A minibinder against UPF0342 protein SAMN02745885_00410

The target is UPF0342 protein SAMN02745885_00410 from Carboxydocella, possibly one domain of it.

Target sequence: MVNVYDKAYELARALKASPEFLSYTKIKEKLEKDKETWQRIVDFRQKQLEIQARQLQGQKIEEELSQLQNLFNLLAANRDIAEFFQAEYAFSRLMFDIQKIIGEAVGLDMDWEKQMKTGS

Starting binder, 65 residues: PTKREILRRGVKLPDELMELMKKIDKDEKKGEGITNKDLFEALYLLGIMQENPIVFYYKNEIKKE

Here is the predicted structure of the unmutated complex.
Amino acid sequence: MVNVYDKAYELARALKASPEFLSYTKIKEKLEKDKETWQRIVDFRQKQLEIQARQLQGQKIEEELSQLQNLFNLLAANRDIAEFFQAEYAFSRLMFDIQKIIGEAVGLDMDWEKQMKTGS
Amino acid sequence: PTKREILRRGVKLPDELMELMKKIDKDEKKGEGITNKDLFEALYLLGIMQENPIVFYYKNEIKKE
């Protein structure tokens, strides 16, 4: 009998050894040593979280999102910051893909939508 | 905006992200790098998906009284 938790720990180890995770942690550690640059990234992330919270509450955020994109472009002119965001995307993409694979395998990705249609 | 409108927005986000990921993949296969615009949008959408309460919106629908 397959032990699901054993497989989950195997996946976690594979994730920590993945090129995506290693690249992300390497550039993150480099940037953390540059306190001024790292603080700019932290401030950007904090502003992003504030805007996302307002969006999830249904507030209009188009102007703030445009300003955030402009700030992102300014930060990404720094080569190390651009590498950080690219590595963050690669690792976040990997995590998203894994969650999608699991959800599709067990049929969870569409269950809520199907149940909302069960009026007939 | 209502809770129904928020939930409707959450249901559409995976499609937007998947389309953007397809574009990024096509650009990279052509040897082109990811643009700042696409990178920002992808990171923004991924942030919403991973910490987005849409996963738990079913509970919020039950609690509306």

The site is largely helical. Binder helix 2 lies against target residues from F44 to F96, helix 1 reaches target L56 and the stretch from Y89 to K100, and helix 3 meets target W112. All structures and changes in binding here are computed, not measured. Each round makes replacements in the parent, the best design so far.

Round 1. N52→I replaces a binder loop residue that rests on target L56. The modeled complex suggests essentially unchanged binding, and the parent stays. Isoleucine keeps the contact, so a more hydrophobic partner for target L56 seems to add little here.

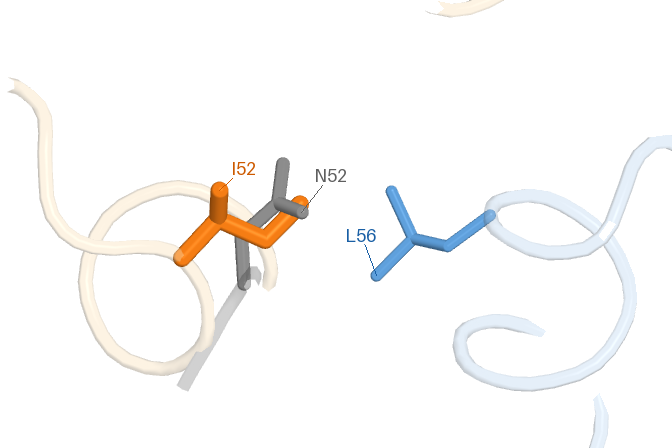
N52→I beside target L56, with the old side chain gray, the new one orange and target residues blue. Dashes in these pictures mark polar contacts in a single prediction; some don't hold up in repeat predictions, and the text doesn't count them.

Round 2. M21→Q alters a helix 1 residue lying against target R93 and F96. The binder is predicted to be about as potent as the parent, which is kept. Glutamine reaches both residues, suggesting that an uncharged polar chain of similar length can stand in for methionine.

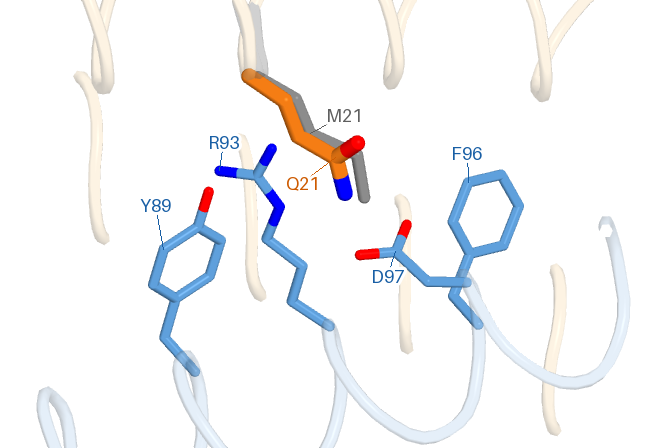
M21→Q with target Y89, R93, F96 and D97.

Round 3. D25→P, L39→A, F40→M and N52→I come together. Binder D25 forms a salt bridge with target R93, and N52 touches target L56. In helix 2, L39 contacts target F72, F85, Q86 and Y89, while F40 sits among target F44, L65, L68, Q69 and F72. This form is predicted to perform far worse than the parent and is dropped. No reliable placement emerges. Proline may disrupt helix 1 and the helix 2 replacements may leave hydrophobic space unfilled, but their effects cannot be separated.

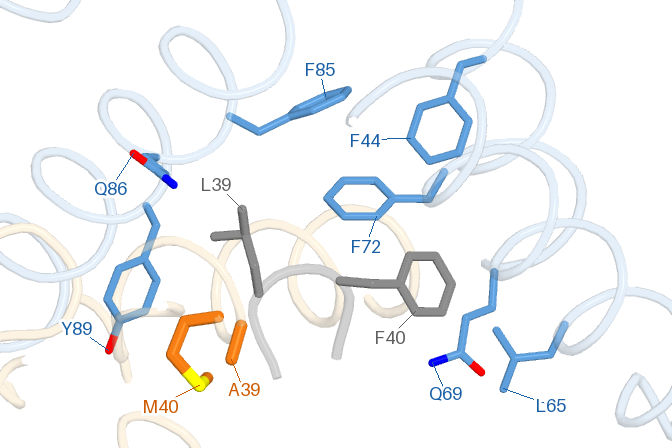
L39→A and F40→M overlaid on the parent's pose, with target F44, L65, F72, F85 and Y89.

Round 4. P1→K, I6→L, D25→Y and F40→K are combined. Binder P1 touches target G58, I6 covers target L56 to G58, D25 pairs with target R93, and F40 occupies the patch around target F72. The variant loses heavily on predicted affinity and is set aside. Its position on the target is uncertain. Burying lysine among hydrophobic residues and removing the salt bridge are both plausible causes.

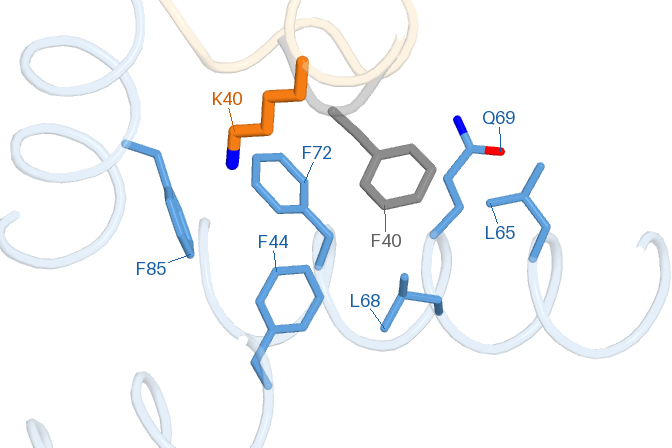
F40→K overlaid on the parent's pose, with target F44, L65, L68 and F72.

Round 5. M21→E accompanies Y57→W, Y58→I and E61→M in helix 3. Binder M21 contacts target R93 and F96, both tyrosines touch target W112, and E61 has no stable partner. The set is a predicted loss for binding and is not kept. The binder shifts, and none of the new helix 3 residues holds a contact. E21 forms a salt bridge with target R93 but leaves F96 and approaches the like-charged D97, which may cancel the benefit.

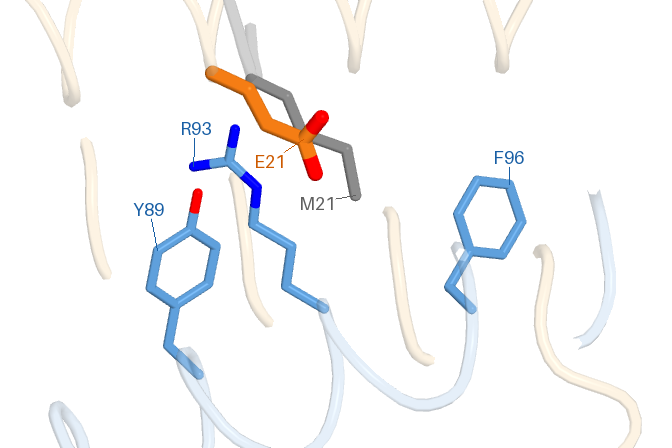
M21→E with target Y89, R93 and F96.

Round 6. Y44→F removes a hydroxyl from helix 2. The tyrosine lies among target Q48, I51, Q52, Q55, L65 and L68, with a hydrogen bond to Q55 and a backbone one to Q52. Modeling suggests no real change in binding, so the parent stands. Phenylalanine gives up target Q55 and L68 but keeps the rest, implying that the ring matters more than the hydroxyl.

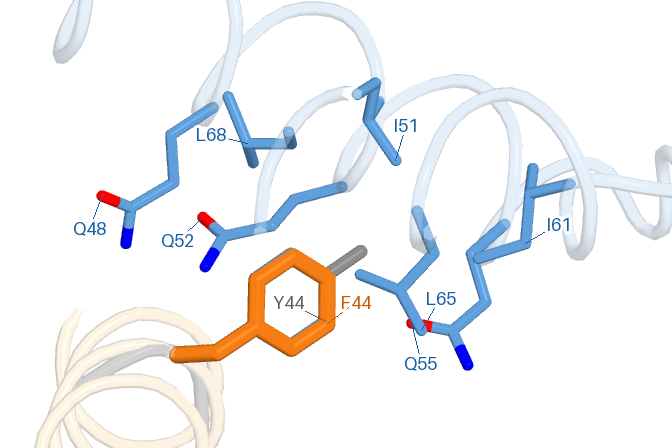
Y44→F with target Q48, I51, Q52, Q55, L65 and L68.

Round 7. R9→I in helix 1 joins E41→M and G47→S in helix 2. Binder R9 grazes target Q55 and G58, E41 has no lasting contact, and G47 only brushes target Q52. The predictions make this binder more potent, and it becomes the parent. S47 hydrogen-bonds to target Q48 and Q52, M41 lightly touches target L65, and I9 remains peripheral. A small hydroxyl meeting the glutamine amides is an appealing explanation, though it is not tested alone.

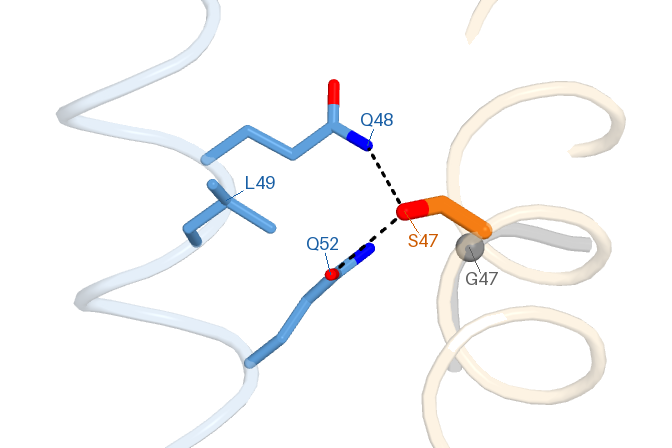
G47→S with target Q48, L49 and Q52.

Round 8. T2→S changes a residue in the binder's opening loop with no regular target contact. This form is computed to perform on a par with the parent and is not adopted. Serine also stays clear of the target, which probably explains the indifference.

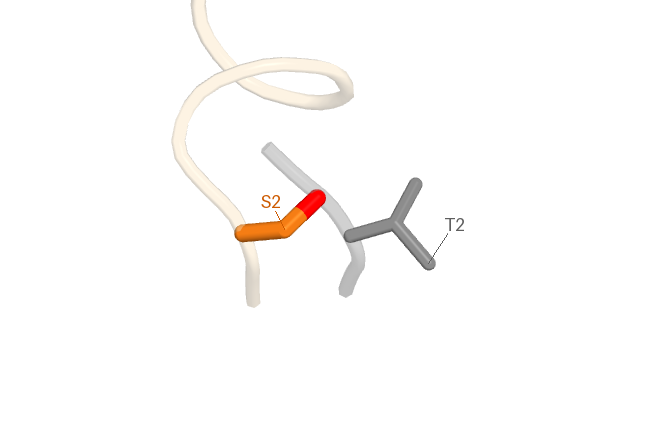
T2→S, with no target residue near enough to draw.

Round 9. I9→H, I34→Q, Y44→F and I48→Y are made together. Binder I9 skims target Q55 and G58, loop residue I34 rests on target Y89, Y44 bonds to target Q55, and I48 contacts target Q52 and L56. The variant loses on predicted affinity and is discarded. H9 and Q34 make only glancing contact, the phenylalanine lacks the Q55 bond, and Y48 keeps its predecessor's partners. Since Y44→F alone was neutral in an earlier parent, the cost likely involves the other replacements.

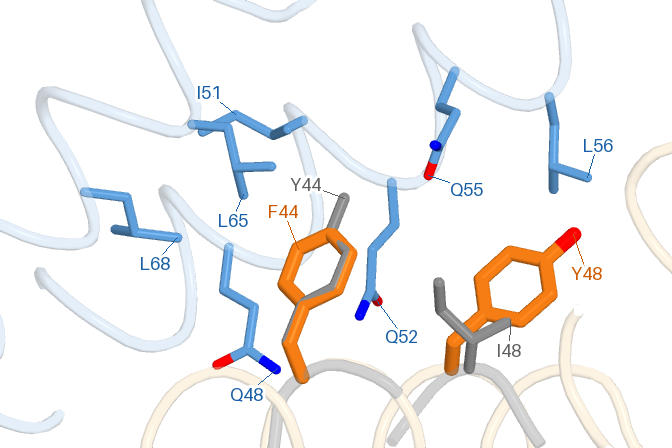
Y44→F and I48→Y with target Q48, I51, Q52, Q55 and L56.

Round 10. The replacements are M21→D, F40→H, Y44→N and I62→Y. Binder M21 contacts target R93 and F96, F40 and Y44 cover the surface around target L65 and L68, and I62 has no steady partner. Together they are a large predicted loss for binding, and the parent remains. H40 hydrogen-bonds to target Q69 but leaves target F44 and L65, while N44 hardly reaches its neighbors. D21 pairs with target R93 and abandons F96, and binder D25 loses its salt bridge. Y62 finds target M116. The new contacts apparently cannot repay the lost hydrophobic packing.

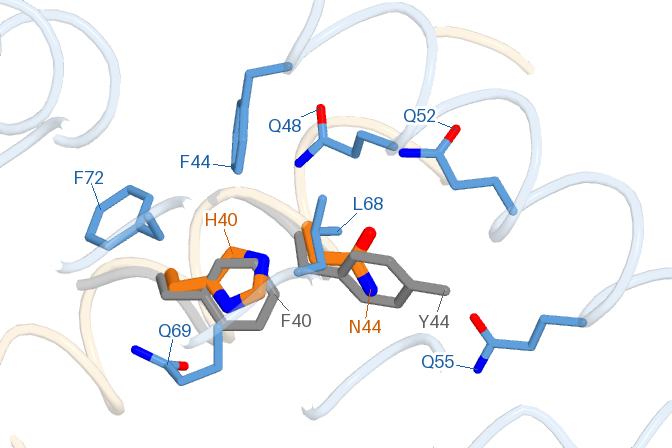
F40→H and Y44→N with target F44, Q48, Q52, L68, Q69 and F72.

Round 11. T2→S is combined with G10→L, P14→M and M21→I in helix 1. Binder T2 and G10 make no steady contact, P14 touches target M110, and M21 lies on target R93 and F96. The modeled complex suggests much tighter binding, and this becomes the parent. L10 reaches target L56, M14 settles on target F96, I21 keeps methionine's partners, and S2 stays free. Helix 3 also gains contacts with target K100 and I102. Replacing glycine and proline may steady helix 1 while adding hydrophobic surface, but the credit belongs to the set.

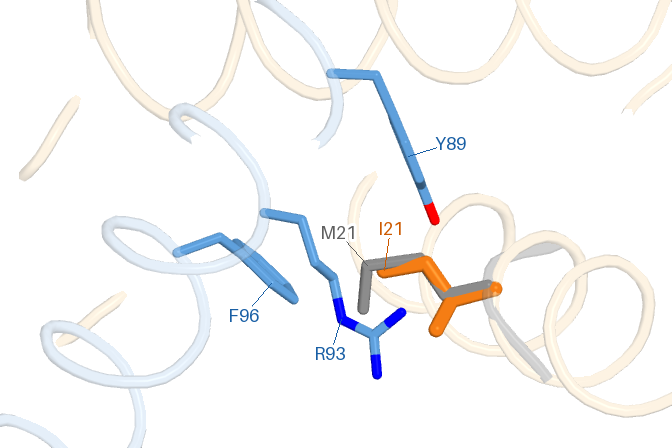
M21→I with target Y89, R93 and F96.

Round 12. I21→V comes with A42→F, L46→R and E51→R in helix 2. Binder I21 contacts target R93 and F96, A42 touches target Y89, L46 spans target Y89, S92, R93 and F96, and E51 forms a salt bridge with target R45. The binder is predicted to be less potent and is not carried forward. The pose moves: F42 spreads over target Y89, S92 and R93, while V21 and R46 retain only F96. R51 trades the salt bridge for target L49 and a hydrogen bond to Q52. Added bulk and positive charge near target R93 may displace the helix.

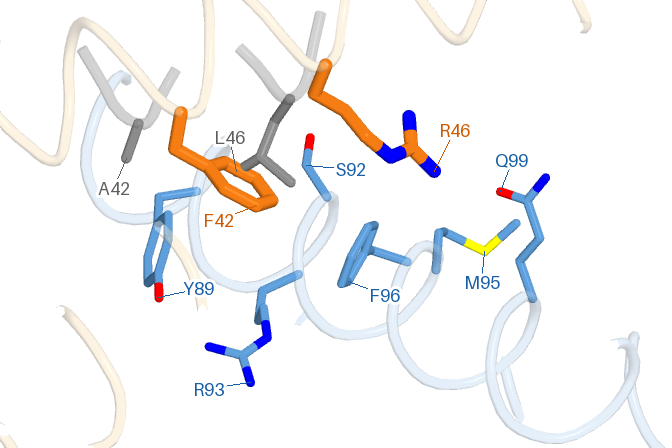
L46→R and A42→F with target Y89, S92, R93 and F96.

Round 13. P1→F, M18→E, L43→N and M49→W are introduced. Binder P1 touches target Q57, M18 contacts target F96 and K100, L43 nestles against target F72, F85, E88 and Y89, and M49 meets target F96. This form performs worse in the prediction and is dropped. In a shifted pose, F1 adds target G58, E18 forms a salt bridge with target K100, and W49 adds target M95 and Q99. N43 hydrogen-bonds to the target backbone at F85 and Y89 but loses F72. An amide may suit this aromatic pocket poorly, though other replacements could contribute.

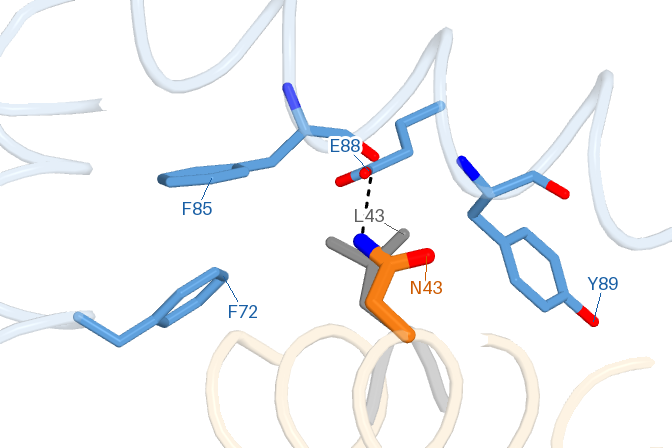
L43→N with target F72, F85, E88 and Y89.

Round 14. N52→T changes the binder loop residue that now only grazes target L56. The variant loses on predicted affinity, leaving the parent in place. Threonine makes no stable contact, binder S47 loses a hydrogen bond to target R45, and binder F56 leaves target F96 and Q99. The effect may be indirect, through loop shape. Isoleucine was tolerated in the starting design, so branching alone is an unlikely cause.

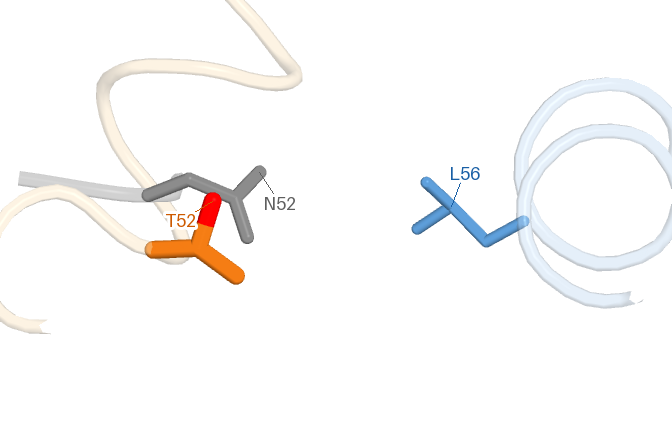
N52→T beside target L56.

Round 15. L13→K alters a helix 1 residue resting on target Q55. It is predicted to be roughly binding-neutral and is not retained. Lysine keeps only a faint touch on target Q55, suggesting an edge position that can accommodate charge.

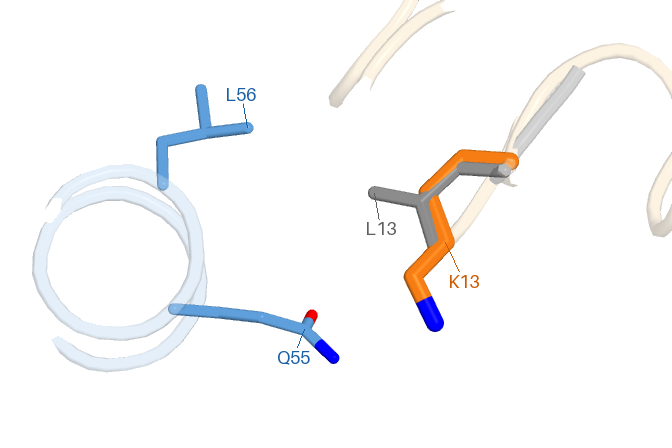
L13→K with target Q55 and L56.

Round 16. K59→Y replaces a helix 3 lysine that forms a salt bridge with target E104. The modeled complex suggests tighter binding, and the replacement is kept. Tyrosine has no steady target partner, although binder R4 gains contact with target M110. The contacts do not clearly explain the gain.

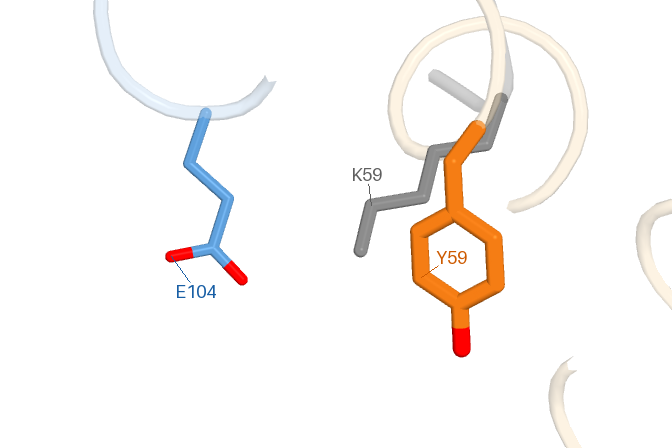
K59→Y with target E104.

The best design comes from round 16 and carries T2→S, R9→I, G10→L, P14→M, M21→I, E41→M, G47→S and K59→Y. It is predicted to bind far better than the start, with a confidently modeled interface.

Final sequence: PSKREILRILVKLMDELMELIKKIDKDEKKGEGITNKDLFMALYLLSIMQENPIVFYYYNEIKKE

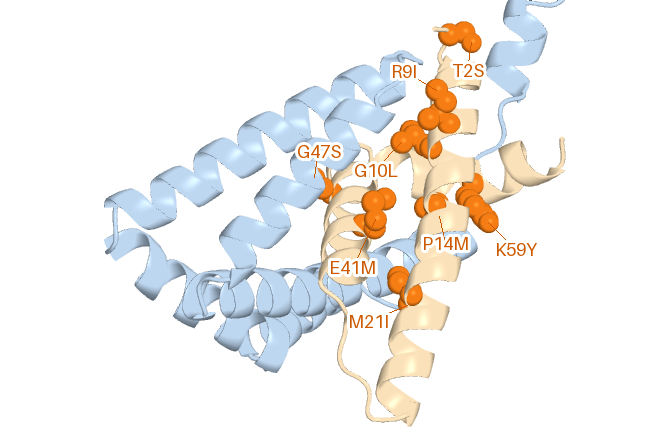
The final complex, target pale blue and binder pale orange, with side chains that differ from the start as orange spheres.

The predictions favor a hydrophobic helix 2 at the center of the interface. Binder L39, F40 and L43 cover the surface around target F72 and F85, A42 and L46 lie against target Y89, and position 44 takes an aromatic ring, with the hydroxyl optional. Serine at 47 supplies a small polar partner for target Q48 and Q52.

Along helix 1, they favor nonpolar residues at 10, facing target L56, and at 14, 17, 18 and 21, around target F96, with D25 paired to target R93. Glutamine is also tolerated at 21. In the final model, binder F56, Y57 and Y58 extend the interface from target F96 to M110. Tyrosine is preferred to lysine at 59, while positions 2 and 13 appear forgiving.

The predictions disfavor threonine at 52, and combinations that put polar or charged residues at 40, 43 or 46, acids at 21, or a small polar residue at 44. Most of this evidence comes from grouped replacements, so it is less certain for any one position. Across those groups, new salt bridges and hydrogen bonds do not rescue predicted binding when hydrophobic packing is given up.